Minibinder variants against an AbiEi antitoxin

The target is the AbiEi antitoxin transcriptional regulator (type IV TA system) from unclassified Elusimicrobiota.

Target sequence: MSKNRTASEKLFEIAESQQGYFTYKQALSAGYYRDAAHFHAKSGEWLRVKRGIYRLARFPVSERPDLVLWSLWSTDRGGEVQGVYSYQTALAFYEVTDANPAKLHMTVPLKFRKFHSPPKGIVLHRAELKESEIRKQQGYCVTTPLKTLQDMFSAQLMDANEIKLAAKQAVRLGIMTPTEADTVSSLKND

Starting minibinder: MEKEYKRFLELRELLSDGDDDKIMSEAAELFRKLRKNGVIPEEIMEKYNLGDFEDDIEEQEGER

Structure prediction before any mutation:
Amino acid sequence: MSKNRTASEKLFEIAESQQGYFTYKQALSAGYYRDAAHFHAKSGEWLRVKRGIYRLARFPVSERPDLVLWSLWSTDRGGEVQGVYSYQTALAFYEVTDANPAKLHMTVPLKFRKFHSPPKGIVLHRAELKESEIRKQQGYCVTTPLKTLQDMFSAQLMDANEIKLAAKQAVRLGIMTPTEADTVSSLKND
Amino acid sequence: MEKEYKRFLELRELLSDGDDDKIMSEAAELFRKLRKNGVIPEEIMEKYNLGDFEDDIEEQEGER
Repeated sequence: MSKNRTASEKLFEIAESQQGYFTYKQALSAGYYRDAAHFHAKSGEWLRVKRGIYRLARFPVSERPDLVLWSLWSTDRGGEVQGVYSYQTALAFYEVTDANPAKLHMTVPLKFRKFHSPPKGIVLHRAELKESEIRKQQGYCVTTPLKTLQDMFSAQLMDANEIKLAAKQAVRLGIMTPTEADTVSSLKND
Repeated sequence: MEKEYKRFLELRELLSDGDDDKIMSEAAELFRKLRKNGVIPEEIMEKYNLGDFEDDIEEQEGER
């Protein structure tokens, strides 16, 4: 540990990195006791937004609380977030197409399991992602622009011409290199 | 115990759409009864990640 910090300071750092949200398990890892959620929710300091997920009441409301919330929902039993926003959701995030999906698309590992069925607003895709295919944001992750376009092409949701246009836009926006654009633009034309 | 198992699965579906503490408490009671009586074998525990459910039970009991 590089610093001597209180449990509340550790939790604040976690919550700050996640737009004010945190999990019960993250609070335990910060040094809170098992009954902390009871006491802090009763005092109004912690707002329960879903079972196992809280927000510091004094944090400003984020613009996309849904992205943080459902990322934290994808936490495994070890406390690690498993979901990475992908496909149409990643396209909309990067603004490389006119995509505006009604549901959140998220990729999870093949072995990912939750007790509950996936929420109605979530579409799960199952694949193993490399670290190089993931971009970290504040409280959630998104597949890289390159991986996003590869996924859309492989799923036959975009054809080669649509991929080329999206790749050109990604280069123009500075989120994809010309080399990466060449890679994805060389996909087969039918 | 077939009746109790079917009710537990029904409550699991209800919990997928909601966050109702009363439904959670009923599901936890049924889960414990079913486990004690050997009705939930390890393959079912893994299929539905019921360890995840056990973690939710711990959180709820800490909220008392």

All structures and outcomes here are computed predictions of the binding interface, not measurements.

Step 1. Asp19Trp + Asp55Tyr reduces predicted binding. In the starting design, loop residue Asp19 forms salt bridges with target Arg48 and Arg51, and Asp55 in helix 4 with target Lys25 and Arg77. The aromatic variant cannot be placed reliably, plausibly because it removes charges that complement this basic surface. The start remains the running best.

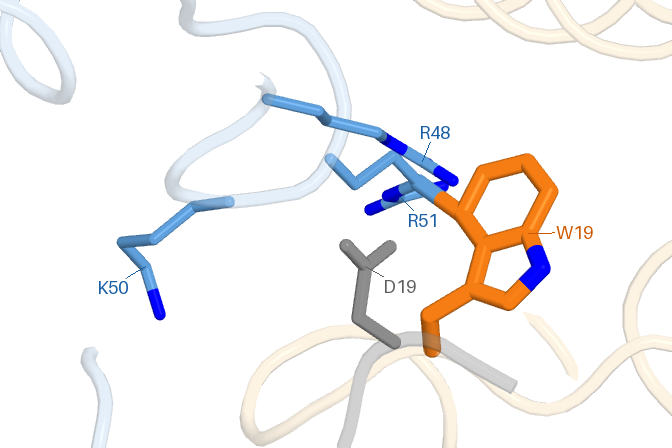
Asp19Trp beside target Arg48, Lys50 and Arg51, with the old side chain gray, the new one orange and target residues blue. Here and below, any dashes link polar atoms that lie close in one sampled model; the text counts only contacts that most of the models share.

Step 2. With Glu13Lys + Asp20Leu, predicted binding is essentially unchanged. Glu13 in helix 1 and Asp20 in the following loop only graze target Ser117 and Arg51, respectively, and neither replacement finds a lasting partner. Nearby helix 1 contacts rearrange without apparent benefit, and the swaps are not kept.

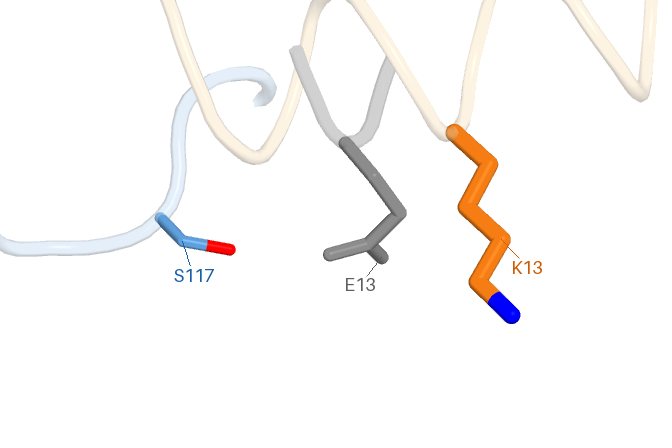
Glu13Lys with target Ser117.

Step 3. Arg12Met + Arg64Gln gives a predicted loss. Arg12 in helix 1 lies against target Phe115 and hydrogen-bonds to its backbone, while the terminal Arg64 uses its own backbone to bond with target His38. The variant's placement is uncertain. Methionine cannot supply that side-chain bond, but either swap could be responsible.

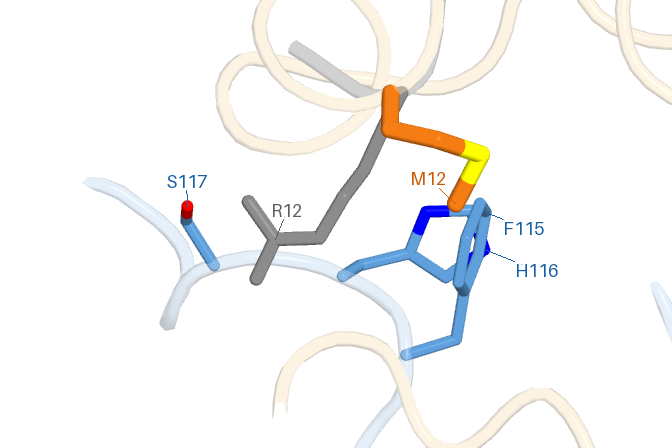
Arg12Met, overlaid on the earlier design's pose, near target Phe115, His116 and Ser117.

Step 4. Arg12Lys + Asp52Thr leaves predicted affinity about level. Lysine reproduces the arginine's contacts. In helix 4, Thr52 gives up the salt bridge to target Lys114 and rests against Arg77 instead of Phe115, yet still hydrogen-bonds to the Phe115 backbone. That bond may matter more than the charge. Neither swap carries forward.

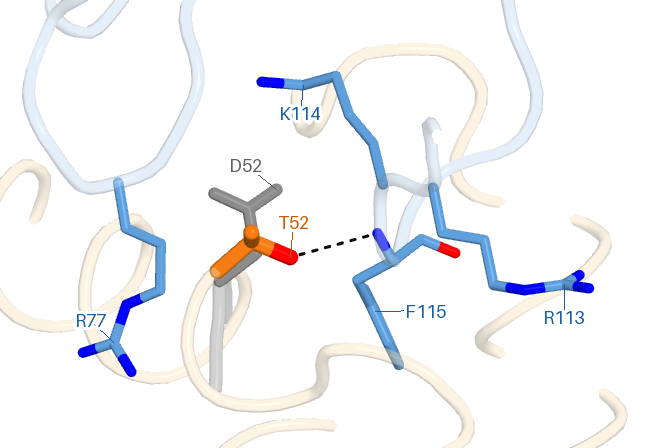
Asp52Thr among target Arg77, Arg113, Lys114 and Phe115.

Step 5. After Phe53Leu, predicted affinity falls. The binder's helix 4 phenylalanine rests against target Phe115, and with leucine no dependable binding arrangement emerges. A smaller, aliphatic side chain probably cannot reproduce the fit between the rings.

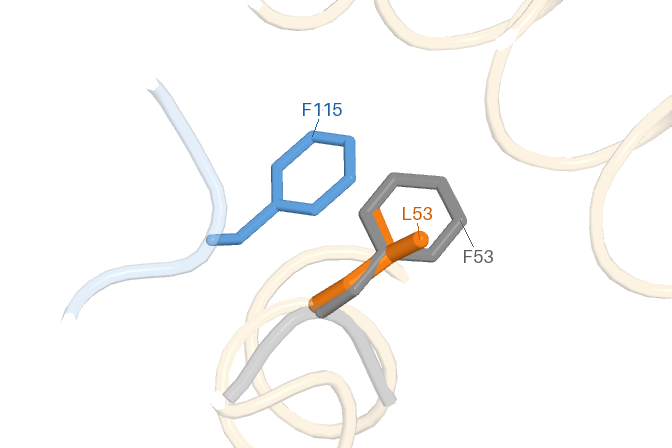
Phe53Leu beside target Phe115.

Step 6. Phe53Trp reduces predicted binding. The side chain facing target Phe115 stays aromatic, but the complex is no longer modelled with confidence. Together with the leucine result, this suggests that size and shape matter as well as hydrophobicity.

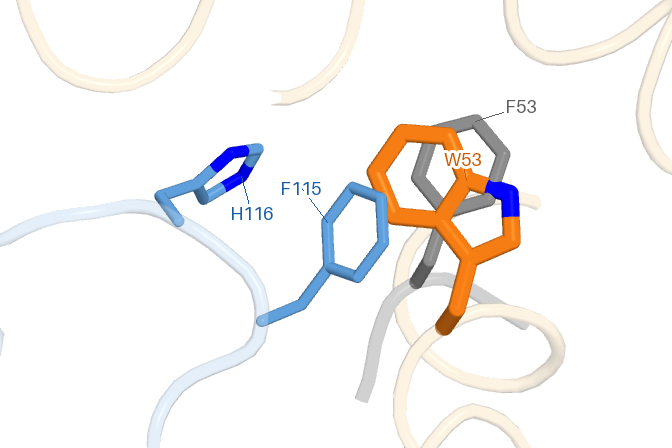
Phe53Trp with target Phe115 and His116.

Step 7. Ser16His + Asp52Val brings a predicted loss. Ser16 in helix 1 hydrogen-bonds to the backbone of target Ser117, as binder Asp52 does to that of Phe115. The variant has no trustworthy placement. Valine resembles the tolerated threonine but lacks its hydroxyl, so a missing bond is one possible cause, and histidine's bulk is another.

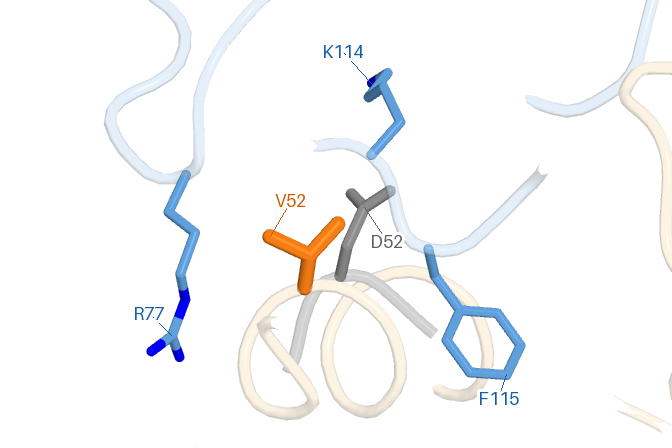
Asp52Val near target Arg77, Lys114 and Phe115.

Step 8. With Ser16Ala + Gly62Ala, predicted affinity rises sharply. Ala16 exchanges serine's contacts with target Ser117 for packing against His116. Late in helix 4, Gly62 only brushed the target, whereas Ala62 meets target Tyr24 and forms a backbone-to-backbone hydrogen bond with His38. The backbones of binder Leu15 and Gly18 also gain bonds to target Arg51. Alanine favors helices and adds a small nonpolar surface, which may help at either site, though the contributions cannot be separated. This becomes the running best.

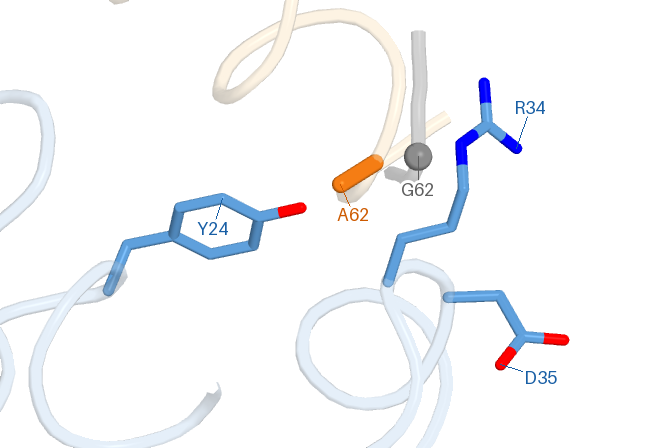
Gly62Ala with target Tyr24, Arg34 and Asp35.

Step 9. Arg12Gln + Asp52Gln produces a large predicted loss. In the running best, Arg12 and Asp52 both bond to the backbone of target Phe115 and pack around that residue. Glutamine can form hydrogen bonds too, yet the variant cannot be positioned reliably, which suggests that polarity without suitable reach and geometry is insufficient.

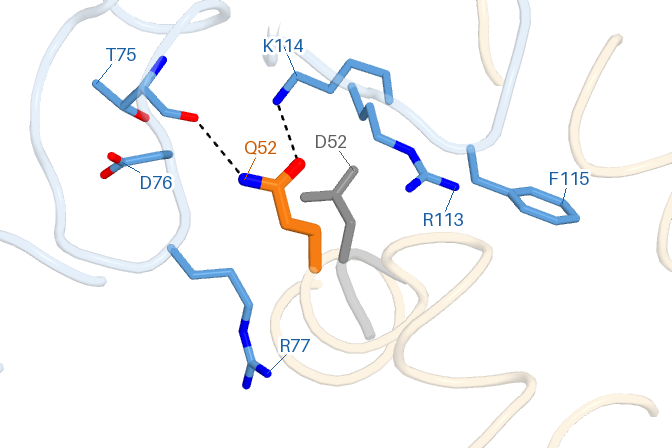
Asp52Gln near target Arg77, Arg113, Lys114 and Phe115.

Step 10. For Gly51Glu + Asp52Glu, predicted binding is reduced. Glu51 in helix 4 leans on target Arg77 but loses the backbone hydrogen bond that glycine made to it. Glu52 keeps the bond to target Phe115 and adds a salt bridge to Lys114, while its packing against Phe115 disappears. The longer acids may disturb the fit more than their charge helps.

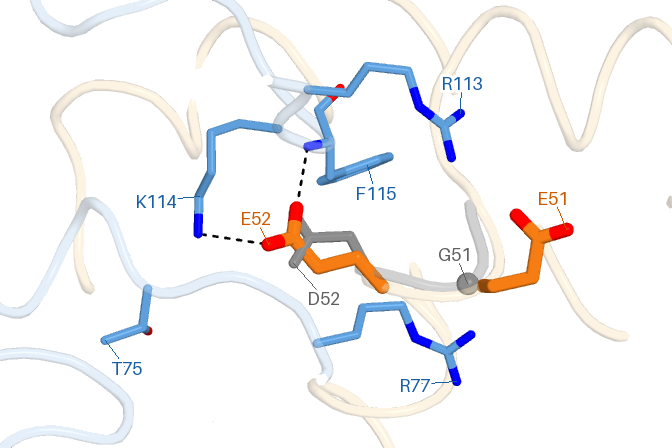
Gly51Glu + Asp52Glu among target Arg77, Arg113, Lys114 and Phe115.

Step 11. Arg64Gln alone lowers predicted affinity. The binder's last residue keeps its backbone bond to target His38, so local contacts do not explain the result. Elsewhere, binder Leu15 loses its hydrogen bond to target Arg51 and binder Asp56 its salt bridge to that residue, although the link to the swap is unclear.

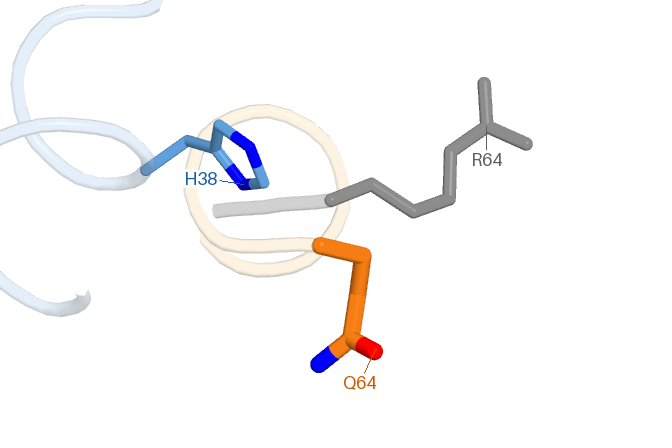
Arg64Gln beside target His38.

Step 12. With Ala16Tyr + Asp52Trp, predicted affinity falls steeply. Large rings replace the methyl group against target His116 and the carboxylate among target Arg77, Lys114 and Phe115. No convincing complex results, and crowding at either site is a reasonable guess.

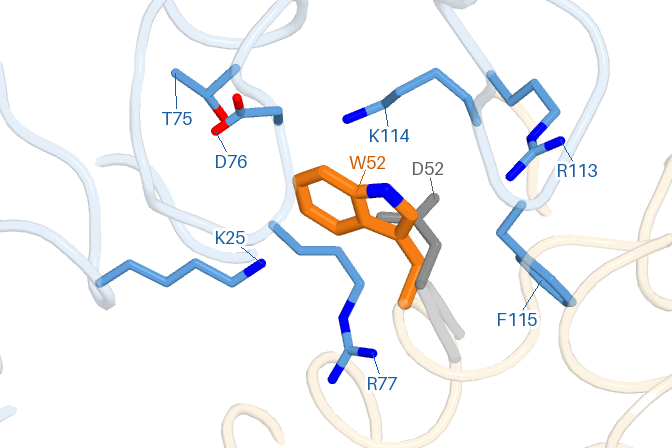
Asp52Trp with target Lys25, Arg77, Lys114 and Phe115.

Step 13. Ala16Leu + Asp19Phe greatly reduces predicted binding. Asp19 lies along target Lys50 and Arg51, engaging the arginine through both a salt bridge and a hydrogen bond to its backbone. Phenylalanine's side chain can do neither, and leucine may crowd target His116. With the variant's placement uncertain, both explanations remain tentative.

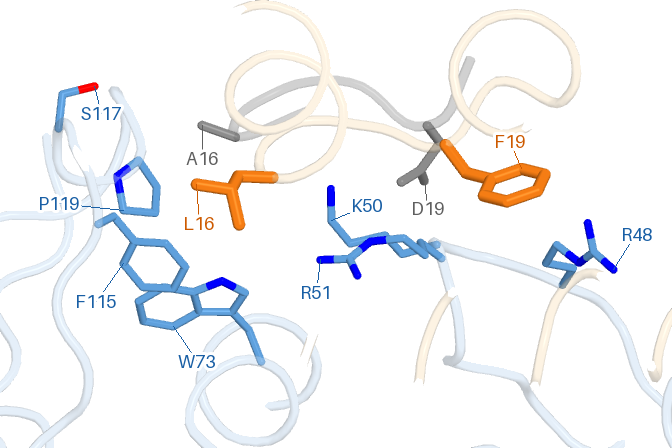
Ala16Leu + Asp19Phe near target Arg48, Lys50, Arg51, Phe115 and Ser117.

Step 14. Asp56Val + Glu59Ile yields a predicted gain. In helix 4, Val56 gives up aspartate's salt bridge to target Arg51 and settles against Phe115. Where Glu59 touched only target Tyr24, Ile59 also reaches Arg51 and Gly52. Binder Asp21 now pairs with target Arg51, and binder Glu58 hydrogen-bonds to target Tyr24. This stretch appears to suit nonpolar side chains despite the surrounding positive charge. Both swaps enter the running best.

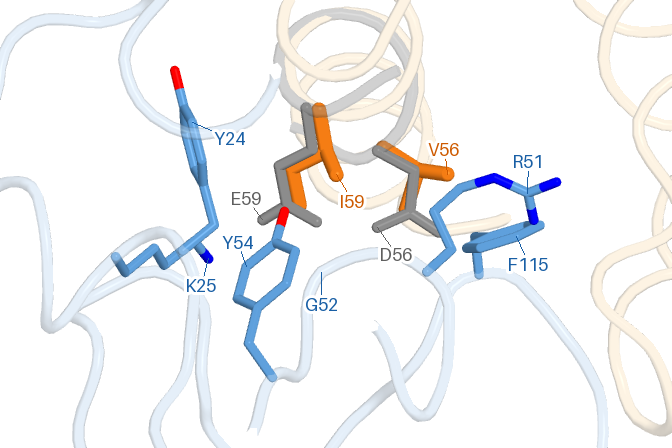
Asp56Val + Glu59Ile with target Tyr24, Arg51, Gly52 and Phe115.

Step 15. Gly18Ser improves predicted binding. This loop position only skims target Arg51 before and after the swap. Its neighbor Asp19, however, gains packing against target Lys50 and a salt bridge to Arg51, while binder Glu58 loses a bridge to target Arg34. Serine may act indirectly by restraining the loop, and it is carried forward.

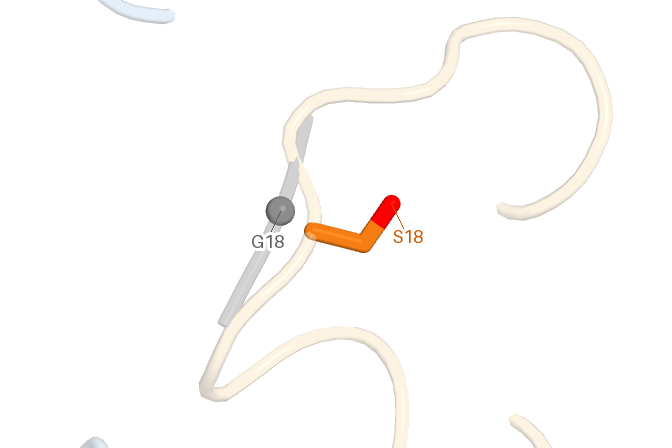
Gly18Ser in the binder, with no target residue near enough to draw.

Step 16. Phe53Tyr causes a large predicted loss. Tyrosine still sits against target Phe115, so the contacts offer no explanation. The added hydroxyl may be hard to accommodate in a site that also disfavors leucine and tryptophan.

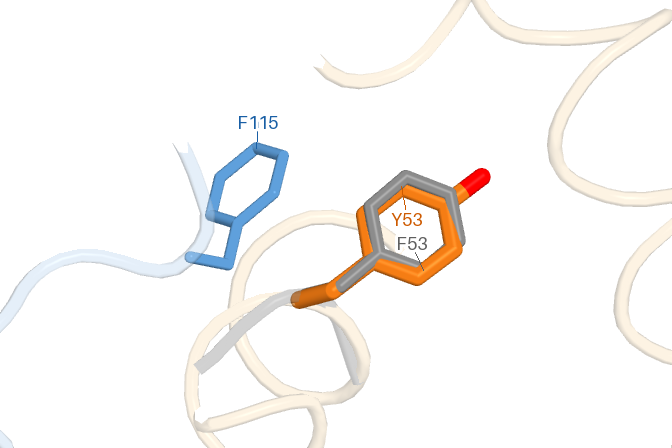
Phe53Tyr beside target Phe115.

Step 17. After Glu13Ser + Asp21Glu, predicted binding is about the same. Glu13 hydrogen-bonds to target Ser117 in the running best, and serine keeps no stable contact, suggesting that interaction is dispensable. In helix 2, Glu21 preserves the salt bridges to target Arg48 and Arg51. The swaps are not retained.

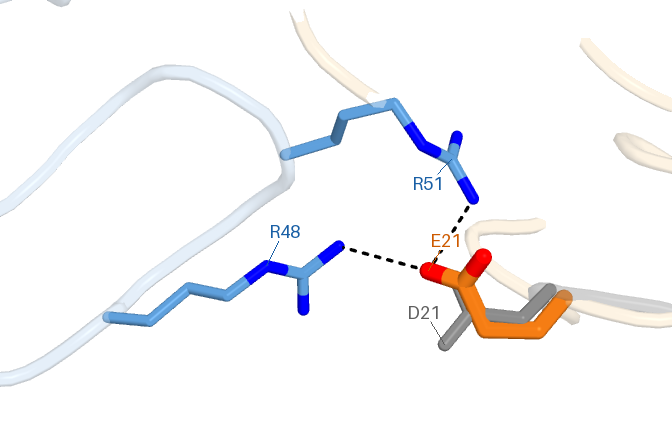
Asp21Glu with target Arg48 and Arg51.

The best design overall is that of step 15, carrying Ser16Ala + Gly18Ser + Asp56Val + Glu59Ile + Gly62Ala. Its interface is modelled with confidence, and predicted binding is greatly improved over the start.

Final sequence: MEKEYKRFLELRELLADSDDDKIMSEAAELFRKLRKNGVIPEEIMEKYNLGDFEDVIEIQEAER

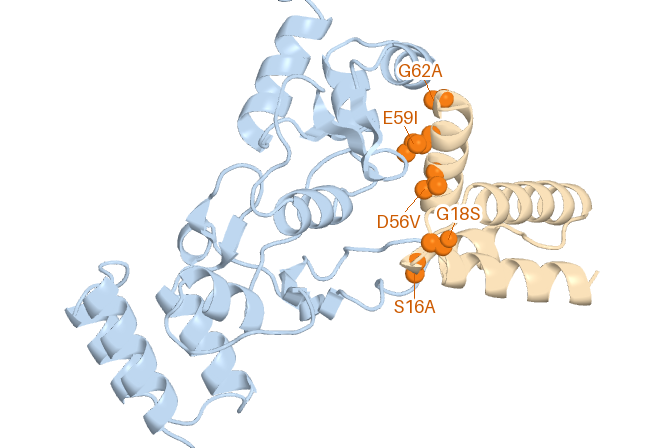
The whole final complex, with the target pale blue, the binder pale orange and side chains that differ from the start as orange spheres.

The predictions favor a binder that surrounds target Phe115 with nonpolar packing and hydrogen-bonds to its backbone. Binder Leu15, Phe53 and Val56 supply packing, with phenylalanine preferred over every alternative tried at 53. Binder Arg12 and Asp52 supply the bonds, and lysine and threonine are tolerated there as a pair.

Elsewhere on the binder, the predictions favor acids at 19, 21, 55 and 63, facing target Arg48, Arg51, Lys25 and Arg77, although none was tested alone. They also favor alanines together at 16 and 62, valine at 56 with isoleucine at 59, serine at 18 and arginine at 64.

They disfavor aromatic replacements for binder Asp19 and Asp55, bulky residues at 16, methionine or glutamine at 12, glutamate at 51, and longer or purely nonpolar side chains at 52. These cautions all come from paired swaps, so each position's share of the predicted loss remains uncertain.